Interviewer: The target is a DUF2283 domain-containing protein from Methanosphaera: MSEYVDKLDERVSILKEALVKKNDNPDYDFDEVKAVDMLIKFIIYFHEDEENKVDGLYIYMDDDGLIVNAEYFVKENDDITIISLNDEQLELIVELFTDVFTVNVE

The starting design is a 63-residue minibinder: GYTVRVRRERVGNLEFVFVDADVVGETFEEQAEYVREVLREVYRLRRRYPDAAFLVVIRIRQA

Computed backbone of the complex, before any changes:
């Protein structure tokens, strides 16, 4: 198993301690986490022929405009099924959408 | 067309900017152009709030 599972466990313990401190003191300054990044999620809906059933793609893009992951979803009523794209499928999404989501920033 | 909704929240010392956009277009090219307009707005907000964490959701539908 990855050595990072142990590191995750350490981080979760720190977060649990922070939650306890926050509940005890609402003014507690939460320094254990630094939020400095941006994540952009595109939700692309495919054709919706059936009531209460919607499917589409979740496409995740980082601050540099790089597509880092994609997932296929199906929502049926209150249930959601998410399927991760394999490497070939992800490569197709990257080739199709990278130039579409690129903007010049001045 | 498109709509953009922006909400700012603070949790402790962390600042968050949530951007929720809806894009509706008849063709792929029309949808892509609206997405680019939304992204320009997002990057403008990013420059305005450089210390905040951004969570951006852009929903794209065919008209």
């Amino acid at each position: 198993m990855s050595e990072y599972v142990d590191k995750l466990d350490e981080r979760v313990s720190i977060l649990k301690e922070a939650l306890v401190k926050k509940n005890d003191n609402p003014d507690y300054d939460f320094d254990e986490v630094k939020a400095v990044d941006m994540l952009i999620k595109f939700i692309i809906y495919f054709h919706e022929d059936e009531e209460n059933k919607v499917d589409g793609l979740y496409i995740y893009m980082d601050d540099d405009g790089l597509i880092v992951n994609a997932e296929y979803f199906v929502k049926e009523n209150d249930d959601i099924t998410i399927i991760s794209l394999n490497d070939e499928q992800l490569e197709l999404i990257v080739e199709l959408f990278t130039d579409v989501f690129t903007v010049n920033v001045e | 067309g498109y709509t953009v909704r922006v909400r700012r929240e603070r949790v402790g010392n962390l600042e968050f900017v949530f951007v929720d956009a809806d894009v509706v277009g008849e063709t792929f090219e029309e949808q892509a152009e609206y997405v680019r307009e939304v992204l320009r707005e997002v990057y403008r907000l990013r420059r305005r709030y450089p210390d905040a964490a951004f969570l951006v959701v852009i929903r794209i539908r065919q008209a």

Where do they meet?

Designer: The binder's third strand pairs through backbone hydrogen bonds with target L39, K41, I43 and Y45. Its first helix covers a hydrophobic patch that includes target M38, F42, F97, V100, F101 and V103. All structures and binding effects here are computed, with no experimental test.

Interviewer: If we swap V to M at position 57, does the binder hold on any differently?

Designer: Not really; predicted binding is about the same. Either side chain at this third-strand position rests against target I43, so the extra length seems to add little. The parent sequence, our best design so far, stays.

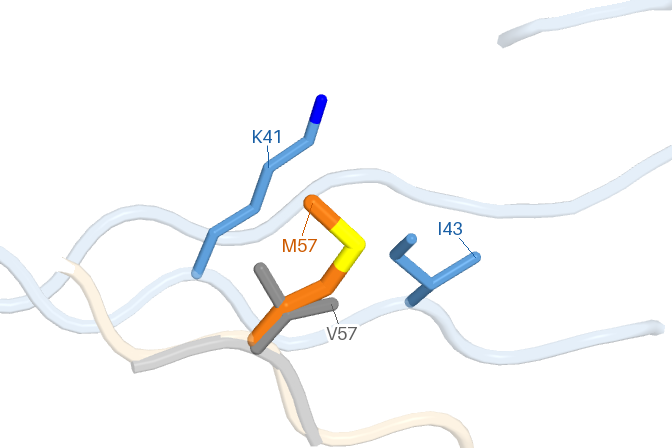
V to M at position 57, with the old side chain gray, the new one orange, and target K41 and I43 blue. The close-ups each come from a single predicted structure, whose polar contacts are dashed; the description keeps to bonds found in a majority of the models.

Interviewer: Tell me if I to S at position 60 compromises binding.

Designer: Yes, predicted binding is compromised. Binder I60 pairs with the backbone of target I43 and Y45 and leans on I44. The mutant cannot be placed reliably. Serine could make the same backbone bonds, so losing hydrophobic bulk or strand preference is the likely problem. Isoleucine stays.

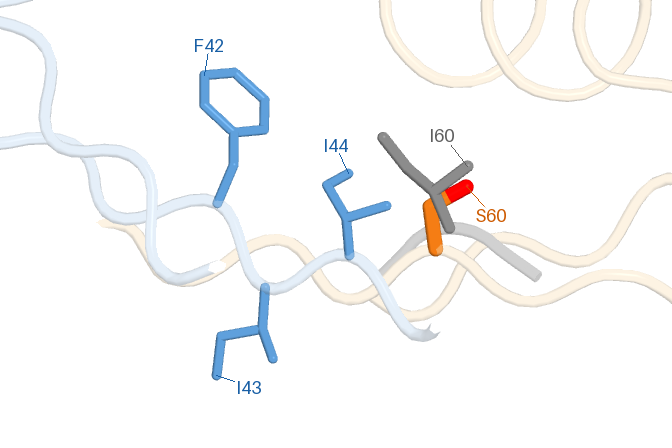
I to S at position 60, with target F42, I43 and I44.

Interviewer: Are V to I at position 17, Y to R at 43 and D to G at 51 together expected to enhance or reduce affinity?

Designer: They are expected to reduce it, and are dropped. Binder Y43 lies against target M38 and V103, while V17 and D51 make little or no contact. Charge may suit that greasy patch poorly, but the mutant's pose is uncertain and no mutation is isolated.

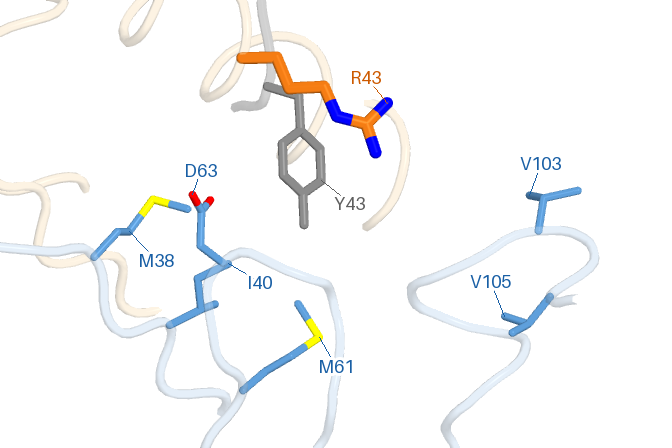
Y to R at position 43, with target M38, D63 and V103.

Interviewer: If R to K at position 36, R to F at 46 and F to L at 54 were the only differences, would binding remain the same?

Designer: No, it is predicted to decrease, so the parent sequence stands. Binder R36 touches target V100 and V103, binder R46 and F54 both meet target M38, and R46 forms a salt bridge with target D63. Phenylalanine cannot keep that bridge, one possible cause, though no dependable pose emerges.

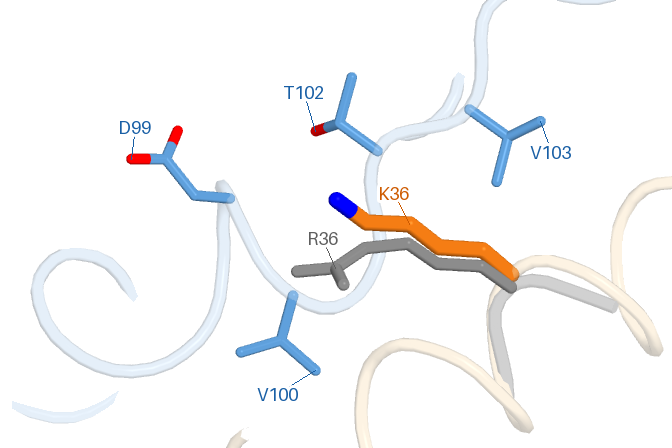
R to K at position 36, with target V100 and V103.

Interviewer: Following V to Y at position 35, I to Y at 58 and R to N at 59, how does the binder compare?

Designer: It is predicted to bind worse than the parent sequence, which stays. Binder V35 meets target F101, I58 meets target F42, and R59 lies along target I43 and Y45. The tyrosines might crowd the interface, but the model cannot settle where this variant sits.

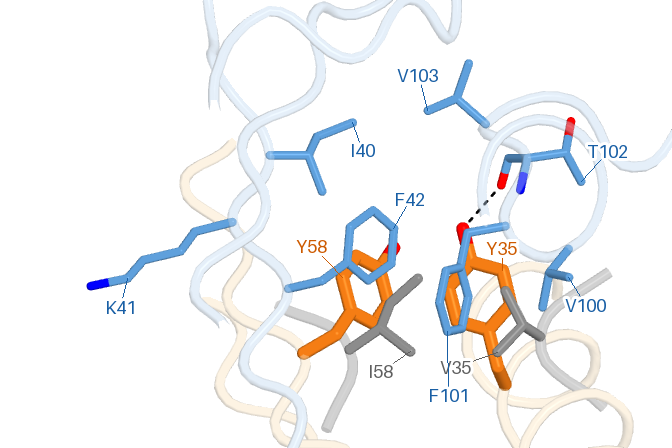
I to Y at position 58 and V to Y at 35, with target F42 and F101.

Interviewer: If we swap N to L at position 13, A to L at 32 and R to I at 46, does the hold change?

Designer: Yes, the predicted hold weakens, and none is kept. In the parent sequence, loop residue N13 makes a backbone hydrogen bond to target D29, A32 sits against target V100, and R46 pairs with target D63. Losing that charge pair may matter, although the new contacts are unclear.

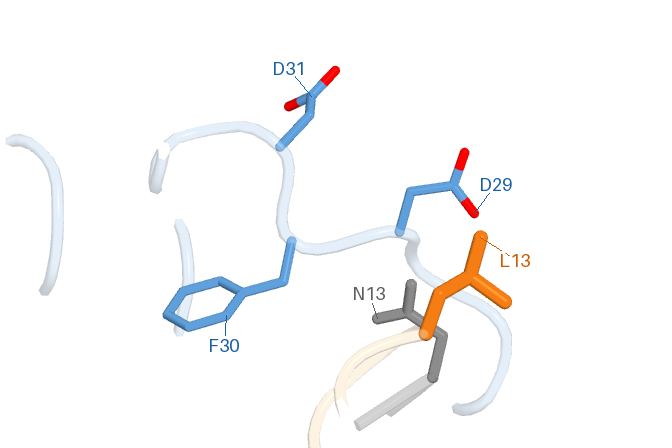
N to L at position 13, with target D29, F30 and D31.

Interviewer: Tell me if N to R at position 13, R to V at 46 and R to N at 59 compromise binding.

Designer: Yes, computed binding suffers, so these are discarded. There is no trustworthy pose to inspect, but valine cannot form the bridge to target D63, and asparagine offers less length to lay across target I43 and Y45. Any of the three could contribute.

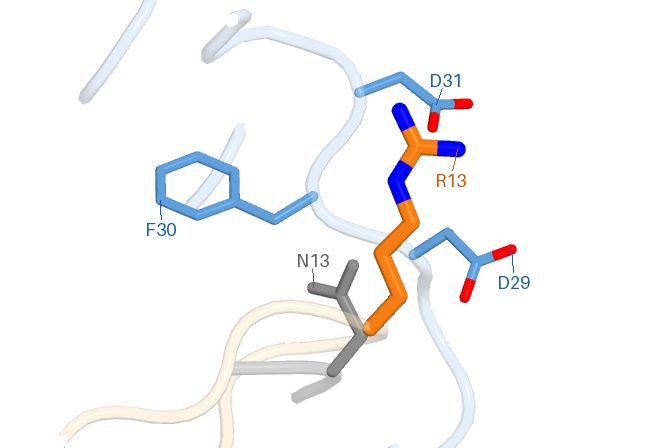
N to R at position 13, with target D29, F30 and D31.

Interviewer: Is L to F at position 14 expected to enhance or reduce affinity?

Designer: It is expected to do neither, so leucine stays. From the second strand, L14 touches target F30, V33, K34 and A35. Phenylalanine keeps only F30 and V33, while binder Y43 gains a hydrogen bond to the backbone of target D63. These changes may cancel.

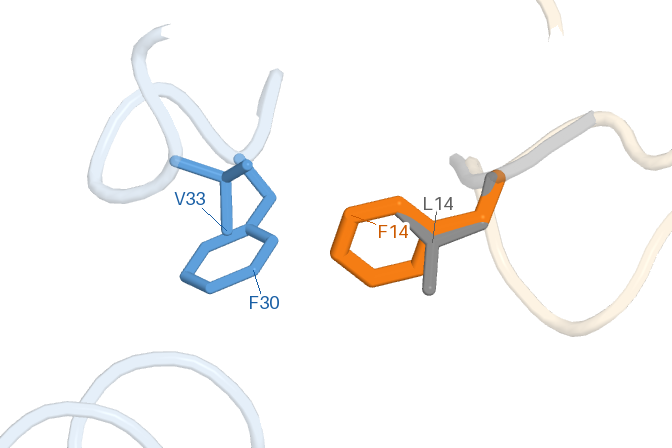
L to F at position 14, with the old binder overlaid on the new pose beside target F30 and V33.

Interviewer: With only L to W at position 39, R to I at 46 and A to Y at 52, would binding remain the same?

Designer: No, modelled binding falls, and the parent sequence stays. Binder L39 nestles against target F42, F101 and V103, whereas A52 just grazes target A35. Tryptophan may be too large, and the R46 charge goes too, but an unresolved pose leaves the cause open.

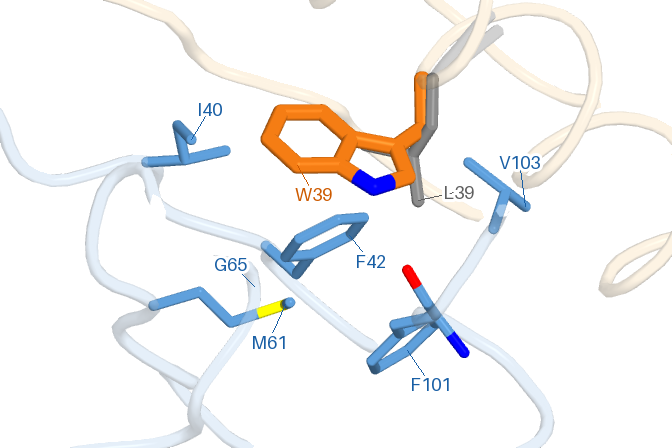
L to W at position 39, with target F42, F101 and V103.

Interviewer: Following D to M at position 51, V to F at 56 and I to L at 60, how does binding compare?

Designer: It is predicted to be worse, so none carries forward. Binder V56 and I60 belong to the paired strand, with V56 against target M38 and I40, and I60 against target I44. Their beta-branched shapes favor strands and may fit better, though the variant's placement is too doubtful to tell.

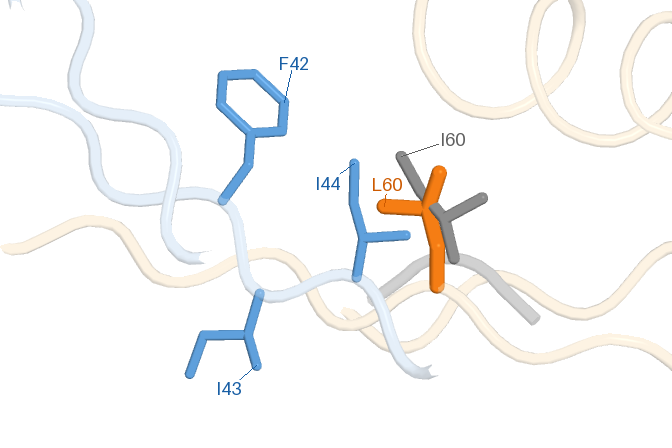
I to L at position 60, with target F42, I43 and I44.

Interviewer: If we swap Y to W at position 43, does the binder hold on differently?

Designer: Not really; the prediction is much as before, and tyrosine stays. Tryptophan keeps target M38 and trades V103 for D63 and V105. This helix position apparently accepts either aromatic ring.

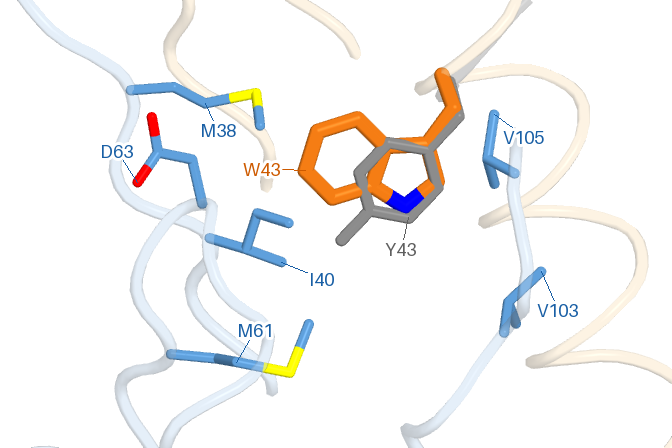
Y to W at position 43, with target M38, D63, V103 and V105.

Interviewer: Tell me if A to V at position 32 compromises binding.

Designer: No, predicted binding is intact, at about the same level. Both residues touch target V100 from the helix, so there seems to be room for valine but no reward. Alanine stays this round.

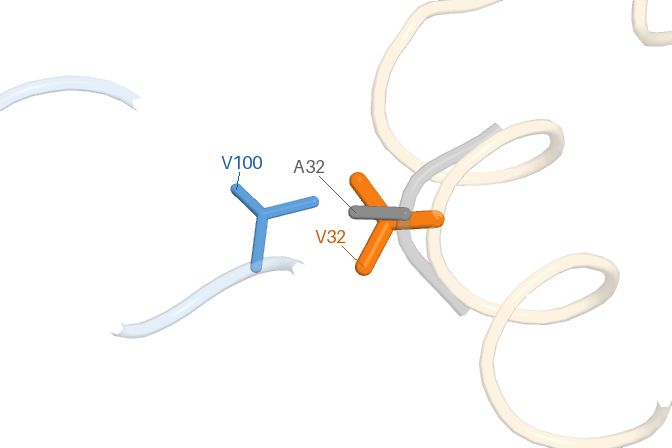
A to V at position 32, with target V100.

Interviewer: Are F to Y at position 16, A to Y at 53 and L to D at 55 expected to enhance or reduce affinity?

Designer: They are expected to enhance it greatly, making this the parent sequence. Position 16 has no lasting target contact either way. Position 53 leaves target A35 to brush V36 and D37, and position 55 loses its faint touch on target L39. Binder L14 lets go of target V33, and binder F54 and V56 lose their backbone bonds to target L39. These contacts don't explain the gain, and no single mutation can take credit.

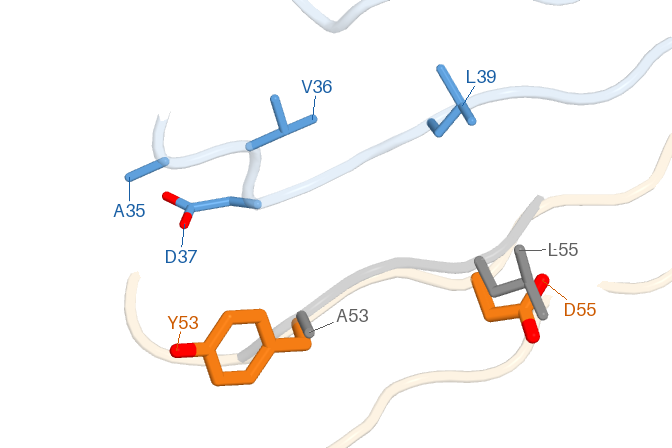
A to Y at position 53 and L to D at 55, with target A35, V36, D37 and L39.

Interviewer: If L to E at position 14, A to T at 52 and D to L at 55 were the only further differences, would binding remain the same?

Designer: No, it is predicted to increase, and all three are kept. Position 14 now lacks steady contact with either residue. Binder T52 lightly touches target D37, the restored L55 grazes target L39, and the backbone bonds from binder F54 and V56 to that residue return. Leucine suits strands better than aspartate, which may help, but this round doesn't isolate it.

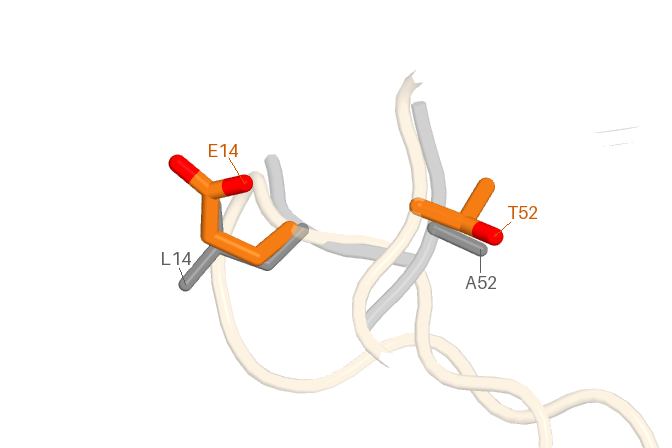
A to T at position 52 and L to E at 14, with no target residue near enough to draw.

Interviewer: Following A to G at position 32, how does the binder compare with the parent sequence?

Designer: It is predicted to bind better, so glycine carries forward. Both residues only skim target V100, but binder L39 gains contact with target I40, and binder R59 with target Y45. Removing the methyl group may let the binder settle differently. Valine is tolerated in the earlier background, so simple crowding is a doubtful explanation.

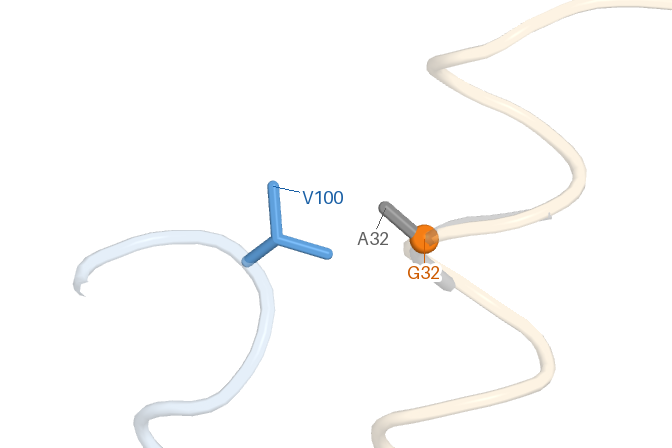
A to G at position 32, with the old binder overlaid on the new pose beside target V100.

Interviewer: If we swap D to Y at position 20, R to M at 36 and L to V at 55, does the hold change?

Designer: Yes, the predicted hold is far weaker, and none is kept. In the parent sequence, D20 brushes target Y28, R36 hydrogen-bonds to the backbone of target V100 and touches V103, and L55 now lies against target F30 and V33. Methionine cannot donate that bond and valine has less reach, both plausible costs, though the variant has no reliable pose.

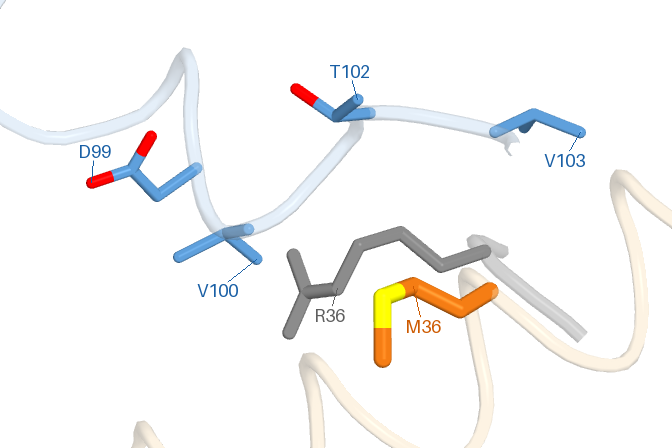
R to M at position 36, with target V100 and V103.

Interviewer: Tell me if R to F at position 61 compromises binding.

Designer: Yes, predicted binding is severely compromised, so arginine stays. Both side chains rest on target Y45 from the third strand, so the contacts don't account for the loss. Arginine's charge or flexibility may matter.

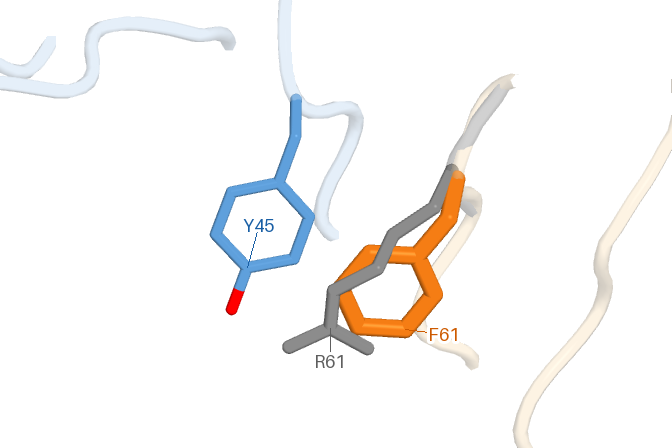
R to F at position 61, with the old binder overlaid on the new pose beside target Y45.

Interviewer: Which design comes out best overall?

Designer: The one from round 15, predicted to bind far better than the start: GYTVRVRRERVGNEEYVFVDADVVGETFEEQGEYVREVLREVYRLRRRYPDTYFLVVIRIRQA

It carries L to E at position 14, F to Y at 16, A to G at 32, A to T at 52 and A to Y at 53.

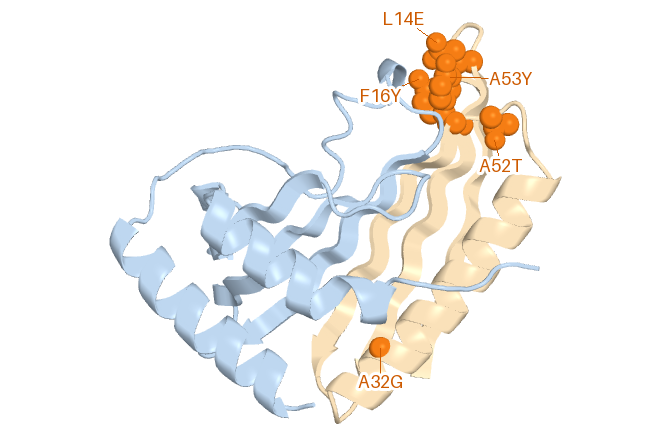
The whole final complex, with the target pale blue, the binder pale orange, and side chains that differ from the start as orange spheres.

Interviewer: What does this target want from a binder?

Designer: The predictions favor a strand that pairs along target D37 to Y45, with hydrophobic binder F54, V56, I58 and I60, and arginine at 61. Alongside it, they favor a helix presenting hydrophobic F28, V35 and L39, an aromatic ring at 43, glycine at 32, and arginines at 36 and 46 to reach the target's V100 backbone and D63. Binder E14, Y16, T52 and Y53 are supported only as parts of groups.

The clearest things to avoid are serine at 60 and phenylalanine at 61. Less certainly, because those mutations come in combinations, the predictions disfavor large aromatics at 35, 39, 56 and 58, arginine at 43, and replacing the arginines at 36, 46 or 59.